The target is the anti-sigma regulatory factor (Ser/Thr protein kinase) from Streptosporangium saharense.

Target sequence: MAELAFCLPDLPDVRDFAEAHAVQGGMTRERLADFLVAVNEVATNAVTHGHPTAKAVMRIWCVGRTLVVEVHDEGHWDPETPPGETPPAPFATSGMGLWVARMVSSDIRFETGAAGTFITMFFKV

Starting binder: MTKEEKELYKQLNKHMANMKKYYPSIDKEELKKIKEDAKKDPSPKNFKKLIEVQKEAILKDIDKKQ

This is the structural model for those sequences.
């Protein structure tokens, strides 16, 4: 498992970190494009939403042929209406980038509570 | 445009602004074409087109590193 803590100015480093681990895991070029789009959207979301400090942590590991990426931030989501499950709707001002991440990942999961929000993405290598 | 369509168009433009900011190799001319199409017919299909523009920008960034 590899880990990177980041804030808004660190977003280019997040992409480089994620790219390096995906390439080490054997991800194809086409899948790498999908992966990095999803990483960009989720990481940007984590450090641009609502919190005064806007900090997040990315963790990357493999389970078999699946690359798992977890992003933890201090934000909260309504657990009954997970963000990014539907196309953007009227009055929805968040979840746009997360809808994009859902469209390009194999699976995406959201958990929210007192410790903040955990977004977990799954990609085939 | 309906109220729903106006909101979708607003969200599309906000997303395009973020793409320009966070995707260094973004094709701005293609964004202009998508924006013009969305003025006529704002729908979720506009965002699928944006995903392809995002992917091409990422592929350009990867190719520059080689």

Every structure and every effect on binding described here is a computed estimate, not a measurement.

What happens when F47Y and K48Q are made together in the binder's third helix? The predicted effect is strongly negative, and the mutant cannot be placed reliably on the target. In the starting design, our first reference, Phe47 lies against the target's Pro88, Met96 and Trp99, while Lys48 only grazes Trp99 and Met103. A hydroxyl may suit that nonpolar patch poorly, but the pair cannot tell us which replacement matters.

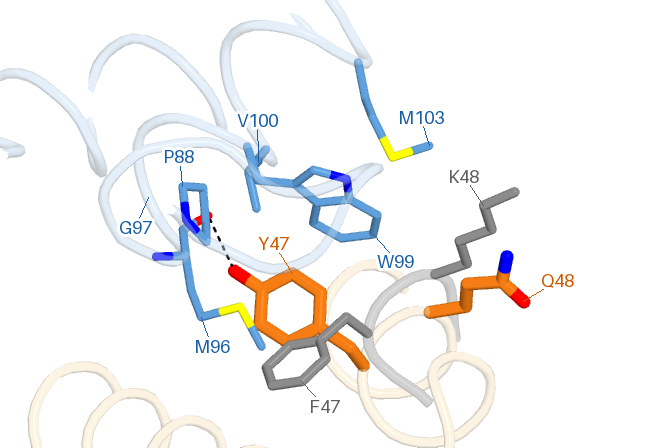
F47Y and K48Q near the target's Pro88, Met96, Trp99 and Met103, with old side chains in gray, new ones in orange and target residues in blue. Dashes in these pictures mark polar contacts in a single prediction; a bond that most other predictions lack is treated as absent in the text.

How does H15M, in the first helix, compare? This mutant is expected to be a much weaker binder. His15 rests on the target's Met96, whereas methionine leaves that partner and just brushes Glu41. The binder's Glu4 and Tyr22 lose contacts too. The compact, polar ring may fit here in a way that a flexible, greasy chain does not.

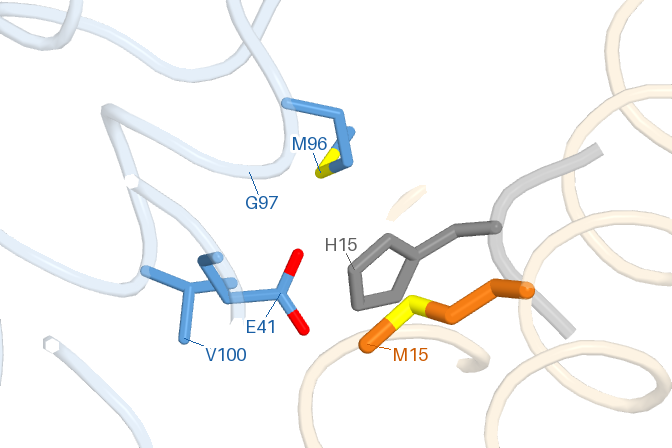
H15M with the target's Glu41, Met96, Gly97 and Val100.

What does I51M do in the third helix? It brings a large predicted loss, with no dependable bound arrangement. The binder's Ile51 sits against the target's Val100 and Met103. Methionine is also hydrophobic, so the likely problem is shape, as it is longer, unbranched and more mobile.

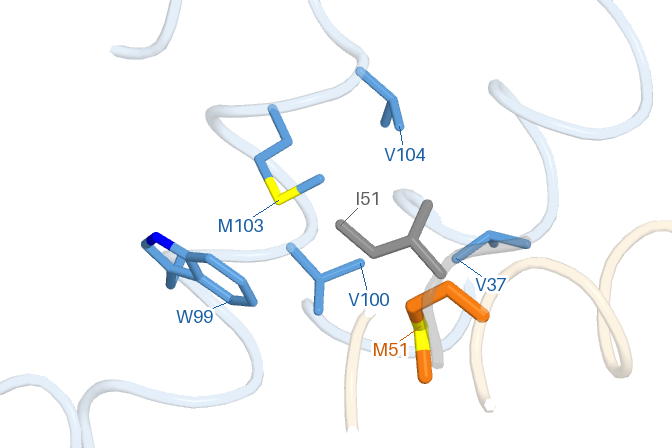
I51M beside the target's Val37, Trp99, Val100, Met103 and Val104.

And K3Y, near the start of the first helix? Predicted binding is stronger, and this mutant becomes the reference. Both the old lysine and the new tyrosine touch Phe91 in a target loop. The partner is unchanged, but a flat aromatic ring probably offers it a better surface than lysine's thin, charge-tipped chain.

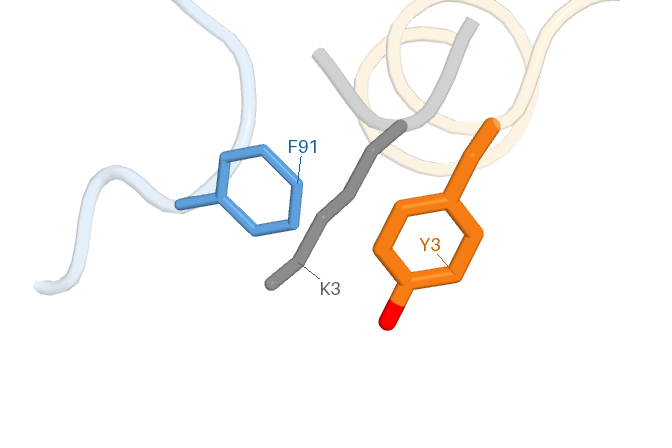
K3Y next to the target's Phe91.

What about I51D with L59E, both in the third helix? The pair is predicted to be very harmful, and no trustworthy complex emerges. In the reference, Ile51 meets the target's Trp99, Val100 and Met103, and Leu59 meets Arg29 and Ala33. Glutamate could in principle pair with that arginine, but burying aspartate among nonpolar side chains is usually costly. Neither replacement's share is isolated.

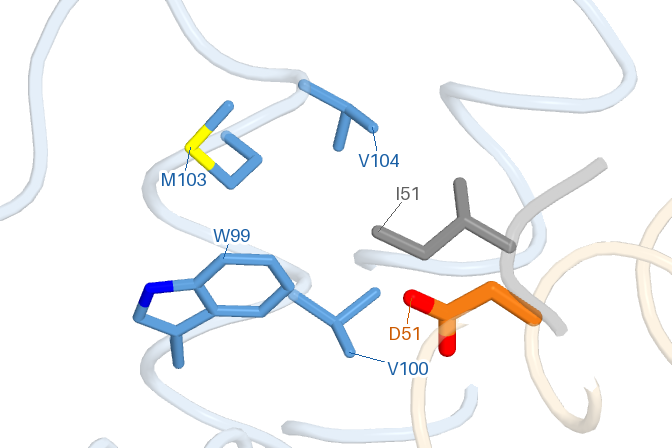
I51D among the target's Trp99, Val100, Met103 and Val104.

How does the first helix respond to Y22V? Predicted binding is far weaker. The binder's Tyr22 reaches the target's Leu11 and Thr44 and has a hydrogen bond to Arg15 involving the backbone. Valine makes only glancing contact with Arg15 and Asn40. The whole binder shifts, and its Tyr3, Glu4 and Glu7 lose contacts with the target's Pro90 and Phe91, suggesting that the large ring helps anchor it.

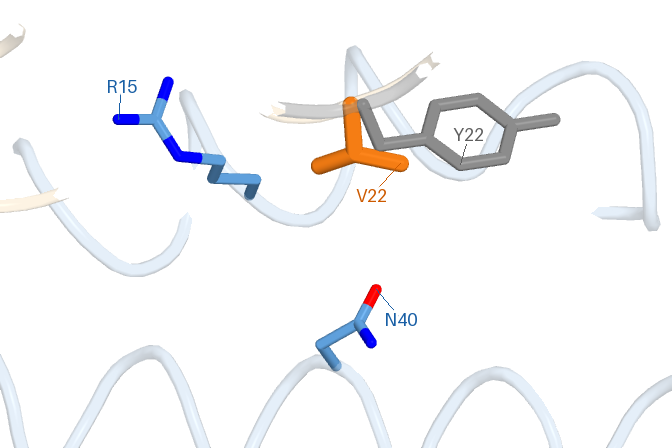
Y22V near the target's Arg15 and Asn40, with the old binder superimposed on the new pose.

What follows from E7M, also in the first helix? The replacement is predicted to be harmless but no real help, so the reference stays. Glu7 lies along the target's Pro90 and Phe91, and methionine keeps only Pro90. The negative charge seems dispensable here.

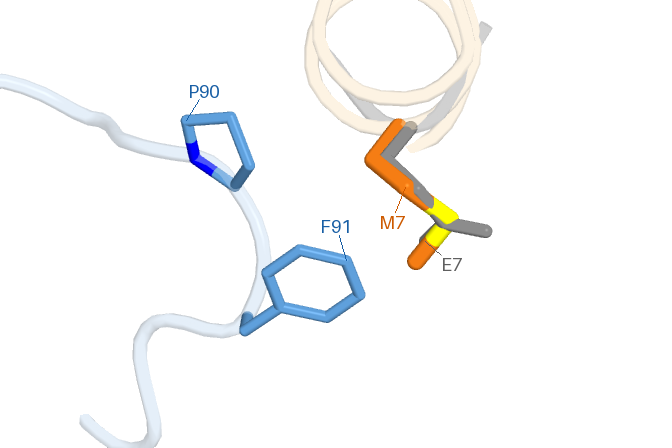
E7M alongside the target's Pro90 and Phe91.

How does I51M fare now that the binder carries Tyr3? The predicted effect is again strongly negative, and the mutant's position is uncertain. Ile51 in this reference contacts the target's Trp99, Val100 and Met103. The repeated result supports the inference that this patch needs a particular shape as well as a nonpolar side chain.

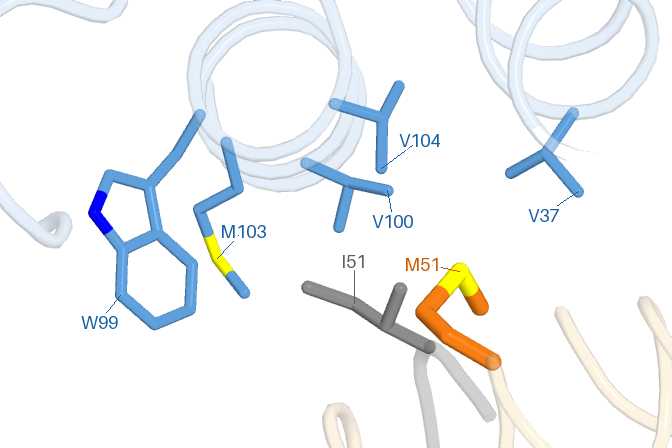
I51M in the Tyr3 binder, with the target's Val37, Trp99, Val100, Met103 and Val104.

What is the effect of Q54T in the third helix? A large loss is predicted. The binder's Gln54 leans on the target's Val37 and hydrogen-bonds to Glu41. Threonine scarcely reaches Val37 and is apparently too short for Glu41. The binder's Tyr23 also loses its hydrogen bond to Glu41, and a new one from His15 does not seem to compensate.

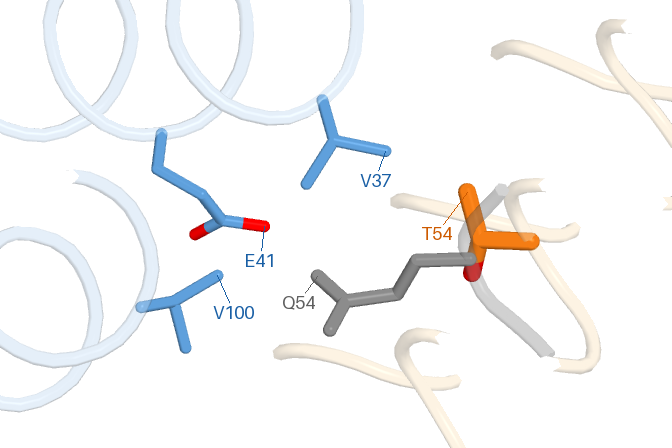
Q54T with the target's Val37, Glu41 and Val100.

Where do L8Q, in the first helix, and Y23L, in the following loop, leave the design? It is expected to be a far weaker binder. The binder's Leu8 covers the target's Pro88 and Ala89, while glutamine only skims Met96. Tyr23 touches the target's Asn40 and hydrogen-bonds to Glu41, while leucine, lacking a hydroxyl, meets Arg15 instead. Either replacement, or both, could be responsible.

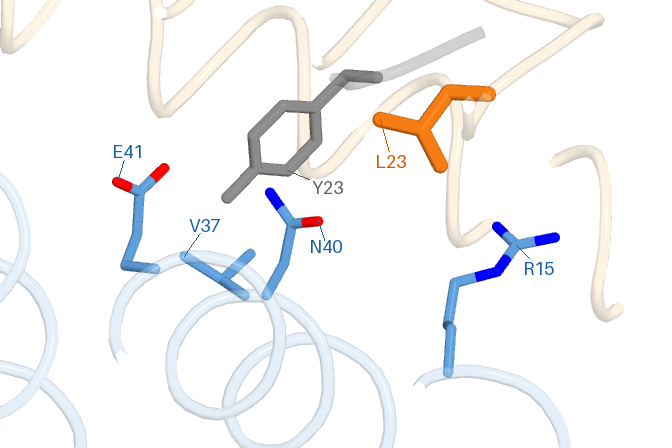
Y23L near the target's Arg15, Val37, Asn40 and Glu41.

What comes of combining K48Y and I58V in the third helix? There is a predicted gain, and the reference now carries both replacements along with Tyr3. Lys48 hardly meets the target's Trp99 and Met103, but tyrosine settles against Trp99. Ile58 touches the target's Leu36, while the smaller valine meets Ala33, Leu36 and Val37. Aromatic contact and a snugger fit between helices are both plausible explanations, and the pair does not separate them.

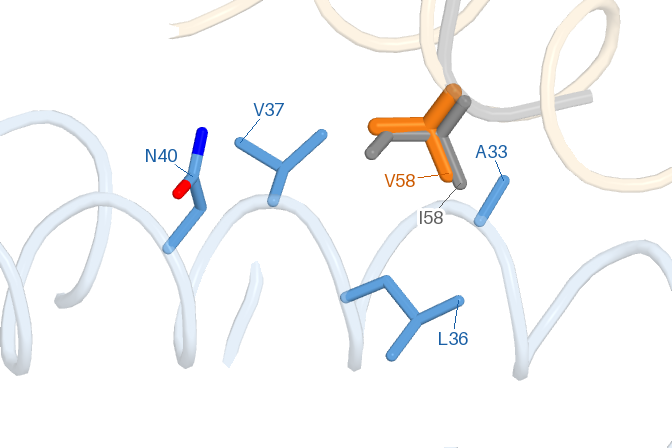
I58V facing the target's Ala33, Leu36, Val37 and Asn40.

How does Q54M compare with this reference? Predicted binding is weaker. Methionine has roughly the reach of the binder's Gln54 and still touches the target's Val37 and Glu41, but it gives up the hydrogen bond to Glu41. The binder's Ile51 and Val58 also lose touch with Met103 and Val37, respectively. Length seems to supply only part of what glutamine offers.

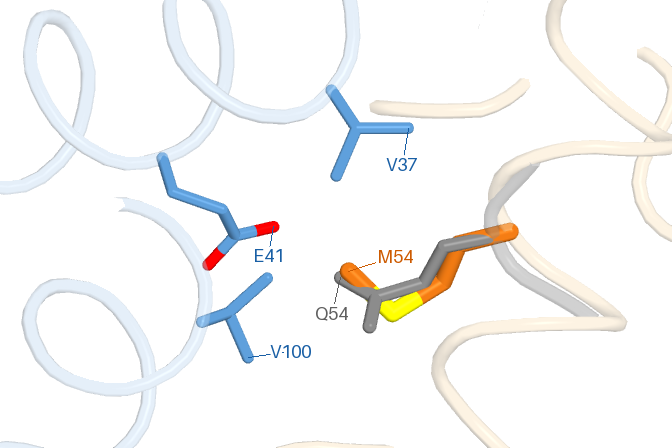
Q54M beside the target's Val37, Glu41 and Val100.

What if Q54N is paired with D63Y, farther along the same helix? The predicted effect is strongly negative, with no reliable placement of the binder. Asparagine keeps the amide of Gln54 but is a carbon shorter, so it may fall short of the target's Glu41. Tyrosine cannot form the salt bridge that Asp63 makes with the target's Arg29. We cannot tell which matters more.

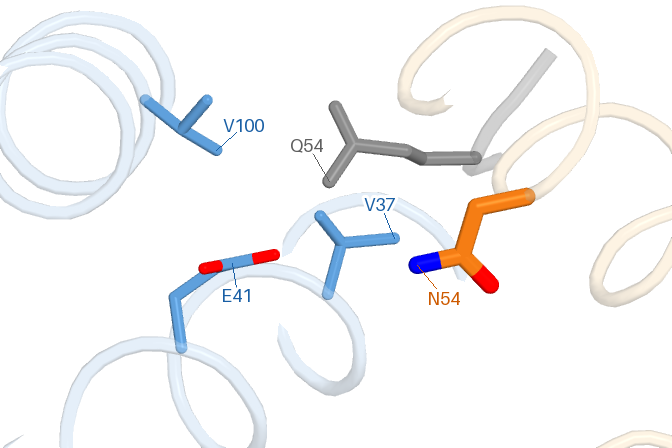
Q54N near the target's Val37, Glu41 and Val100.

And Q54L together with V58I? This combination is predicted to be very harmful. Leucine touches the target's Val37 and Asn40 but has no way to hydrogen-bond to Glu41 as Gln54 does. The restored isoleucine keeps the target partners of Val58, namely Ala33, Leu36 and Val37. The missing hydrogen bond fits the other results at position 54, though extra bulk at 58 may contribute.

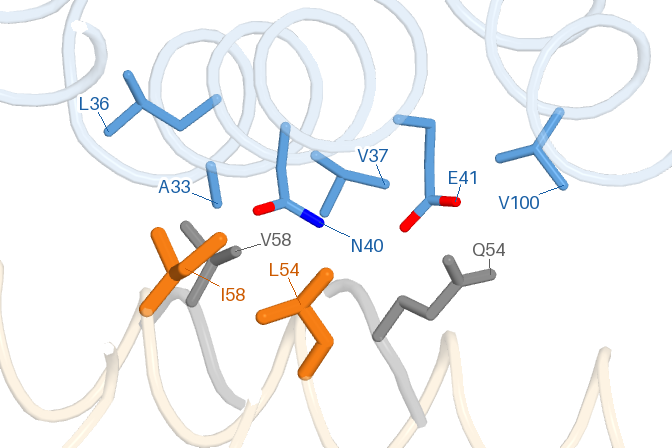
Q54L and V58I with the target's Ala33, Leu36, Val37, Asn40 and Glu41.

What do H15N, in the first helix, and K65R, near the binder's end, do together? They give a large predicted loss and leave the bound arrangement in doubt. His15 contacts the target's Met96, and Lys65 forms salt bridges with Asp16 and Glu19. Arginine keeps the positive charge while asparagine discards the ring, so the earlier H15M result casts suspicion on position 15 without settling the matter.

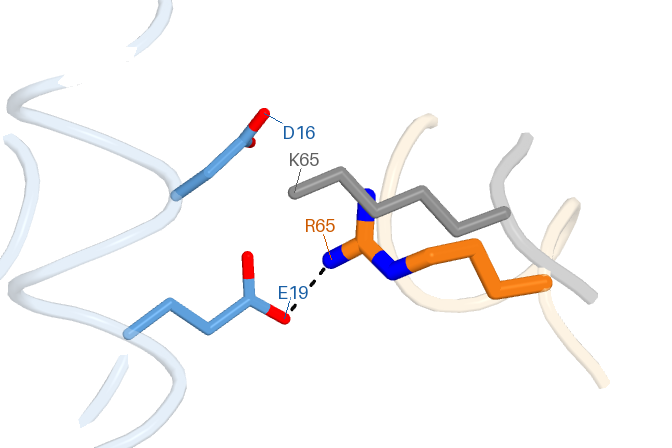
K65R opposite the target's Asp16 and Glu19.

How does Y22F turn out? Predicted binding is about the same, and the reference keeps Tyr22. Like tyrosine, phenylalanine lies against the target's Leu8, Leu11 and Thr44. The hydrogen bond involving the backbone persists with Asn40, though not with Arg15. Taken with Y22V, this suggests that the ring matters and its hydroxyl adds little.

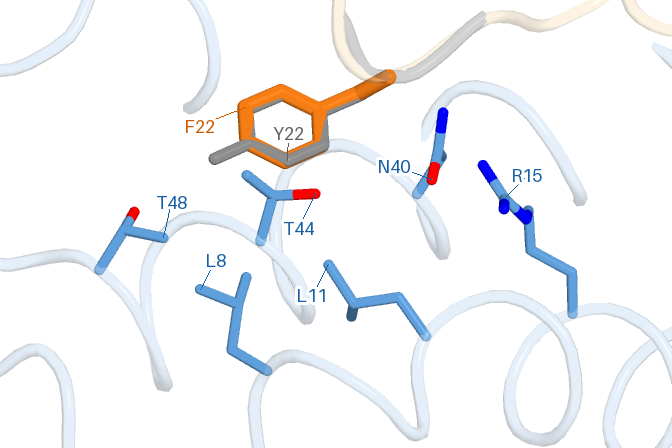
Y22F among the target's Leu8, Leu11, Arg15, Asn40 and Thr44.

What does Q11L do in the first helix? The mutant is expected to be a stronger binder and takes over as the reference. The binder's Gln11 hydrogen-bonds to the backbone of the target's Ala89 in the starting design, but by now it only brushes Ala89, Ala92 and Met96. Leucine nestles against Pro88, Ala92 and Met96. These nonpolar neighbors probably suit it better than a loosely engaged amide.

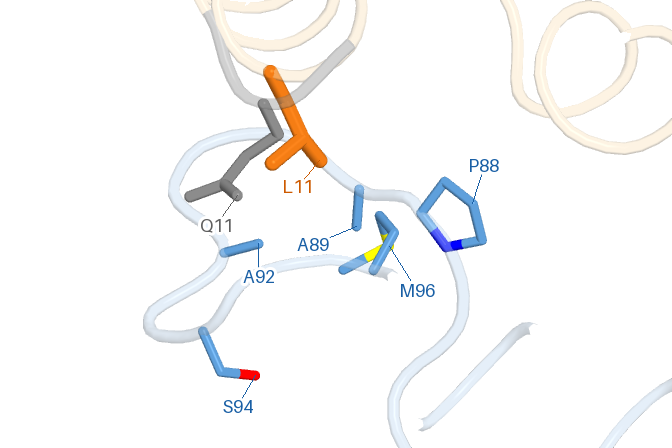
Q11L with the target's Pro88, Ala89, Ala92, Ser94 and Met96.

What about P24I, in the loop after the first helix? Predicted binding is much weaker. The binder's Pro24 rests against the target's Arg15, whereas isoleucine finds no consistent partner. The binder's Leu11 also loses the target's Ala92. Proline restricts the backbone, so it may hold the neighboring Tyr22 and Tyr23 in place, although the contacts alone do not show this.

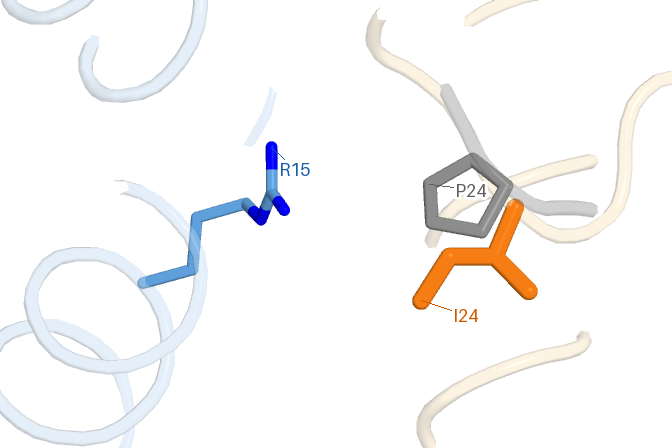
P24I next to the target's Arg15.

What does F47Y do by itself? The predicted effect is negative, so the reference stands. Tyrosine keeps the target partners of Phe47, which are Pro88, Met96 and Trp99, and adds Pro87. However, the binder's Leu8 trades Pro88 for Pro90, its Leu11 loses Met96, and its Val58 loses Ala33. The added hydroxyl may disturb the surrounding fit.

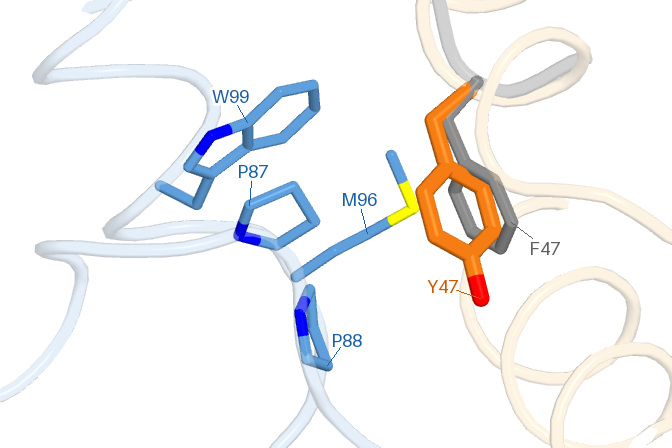
F47Y beside the target's Pro87, Pro88, Met96 and Trp99.

The best design overall carries K3Y, Q11L, K48Y and I58V. Its interface is modelled with confidence, and its predicted binding is much stronger than that of the starting binder.

Final binder: MTYEEKELYKLLNKHMANMKKYYPSIDKEELKKIKEDAKKDPSPKNFYKLIEVQKEAVLKDIDKKQ

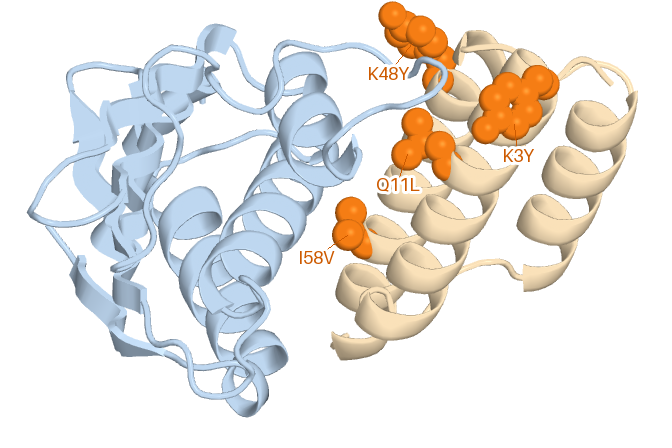
The final complex, with the target in pale blue, the binder in pale orange and side chains that differ from the start as orange spheres.

So what does this target want from a binder? The predictions favor well-fitted nonpolar side chains along its surface from Pro88 to Met103. That means an aromatic ring at binder position 3 against the target's Phe91, leucine at 11, phenylalanine at 47 and isoleucine at 51. Tyr48 against the target's Trp99 and Val58 against Ala33, Leu36 and Val37 are favored as a pair. Binder position 22 appears to need an aromatic ring, with or without a hydroxyl, and His15 and Pro24 are best kept. Position 7 accepts either glutamate or methionine.

Among polar contacts, the predictions favor glutamine at binder position 54, which has both the reach and the amide to hydrogen-bond to the target's Glu41. The binder's Tyr23 shares that partner, while its Lys55, Asp63 and Lys65 pair with opposite charges on the target. These are sensible to keep, though none is tested alone.

The predictions argue against a small side chain at binder position 22, a shorter or nonpolar one at 54, a hydroxyl at 47, and methionine at 15 or 51. A charge at 51 also looks risky. Against this target, even a chemically similar replacement can bring a large predicted loss, so shape deserves as much attention as chemistry.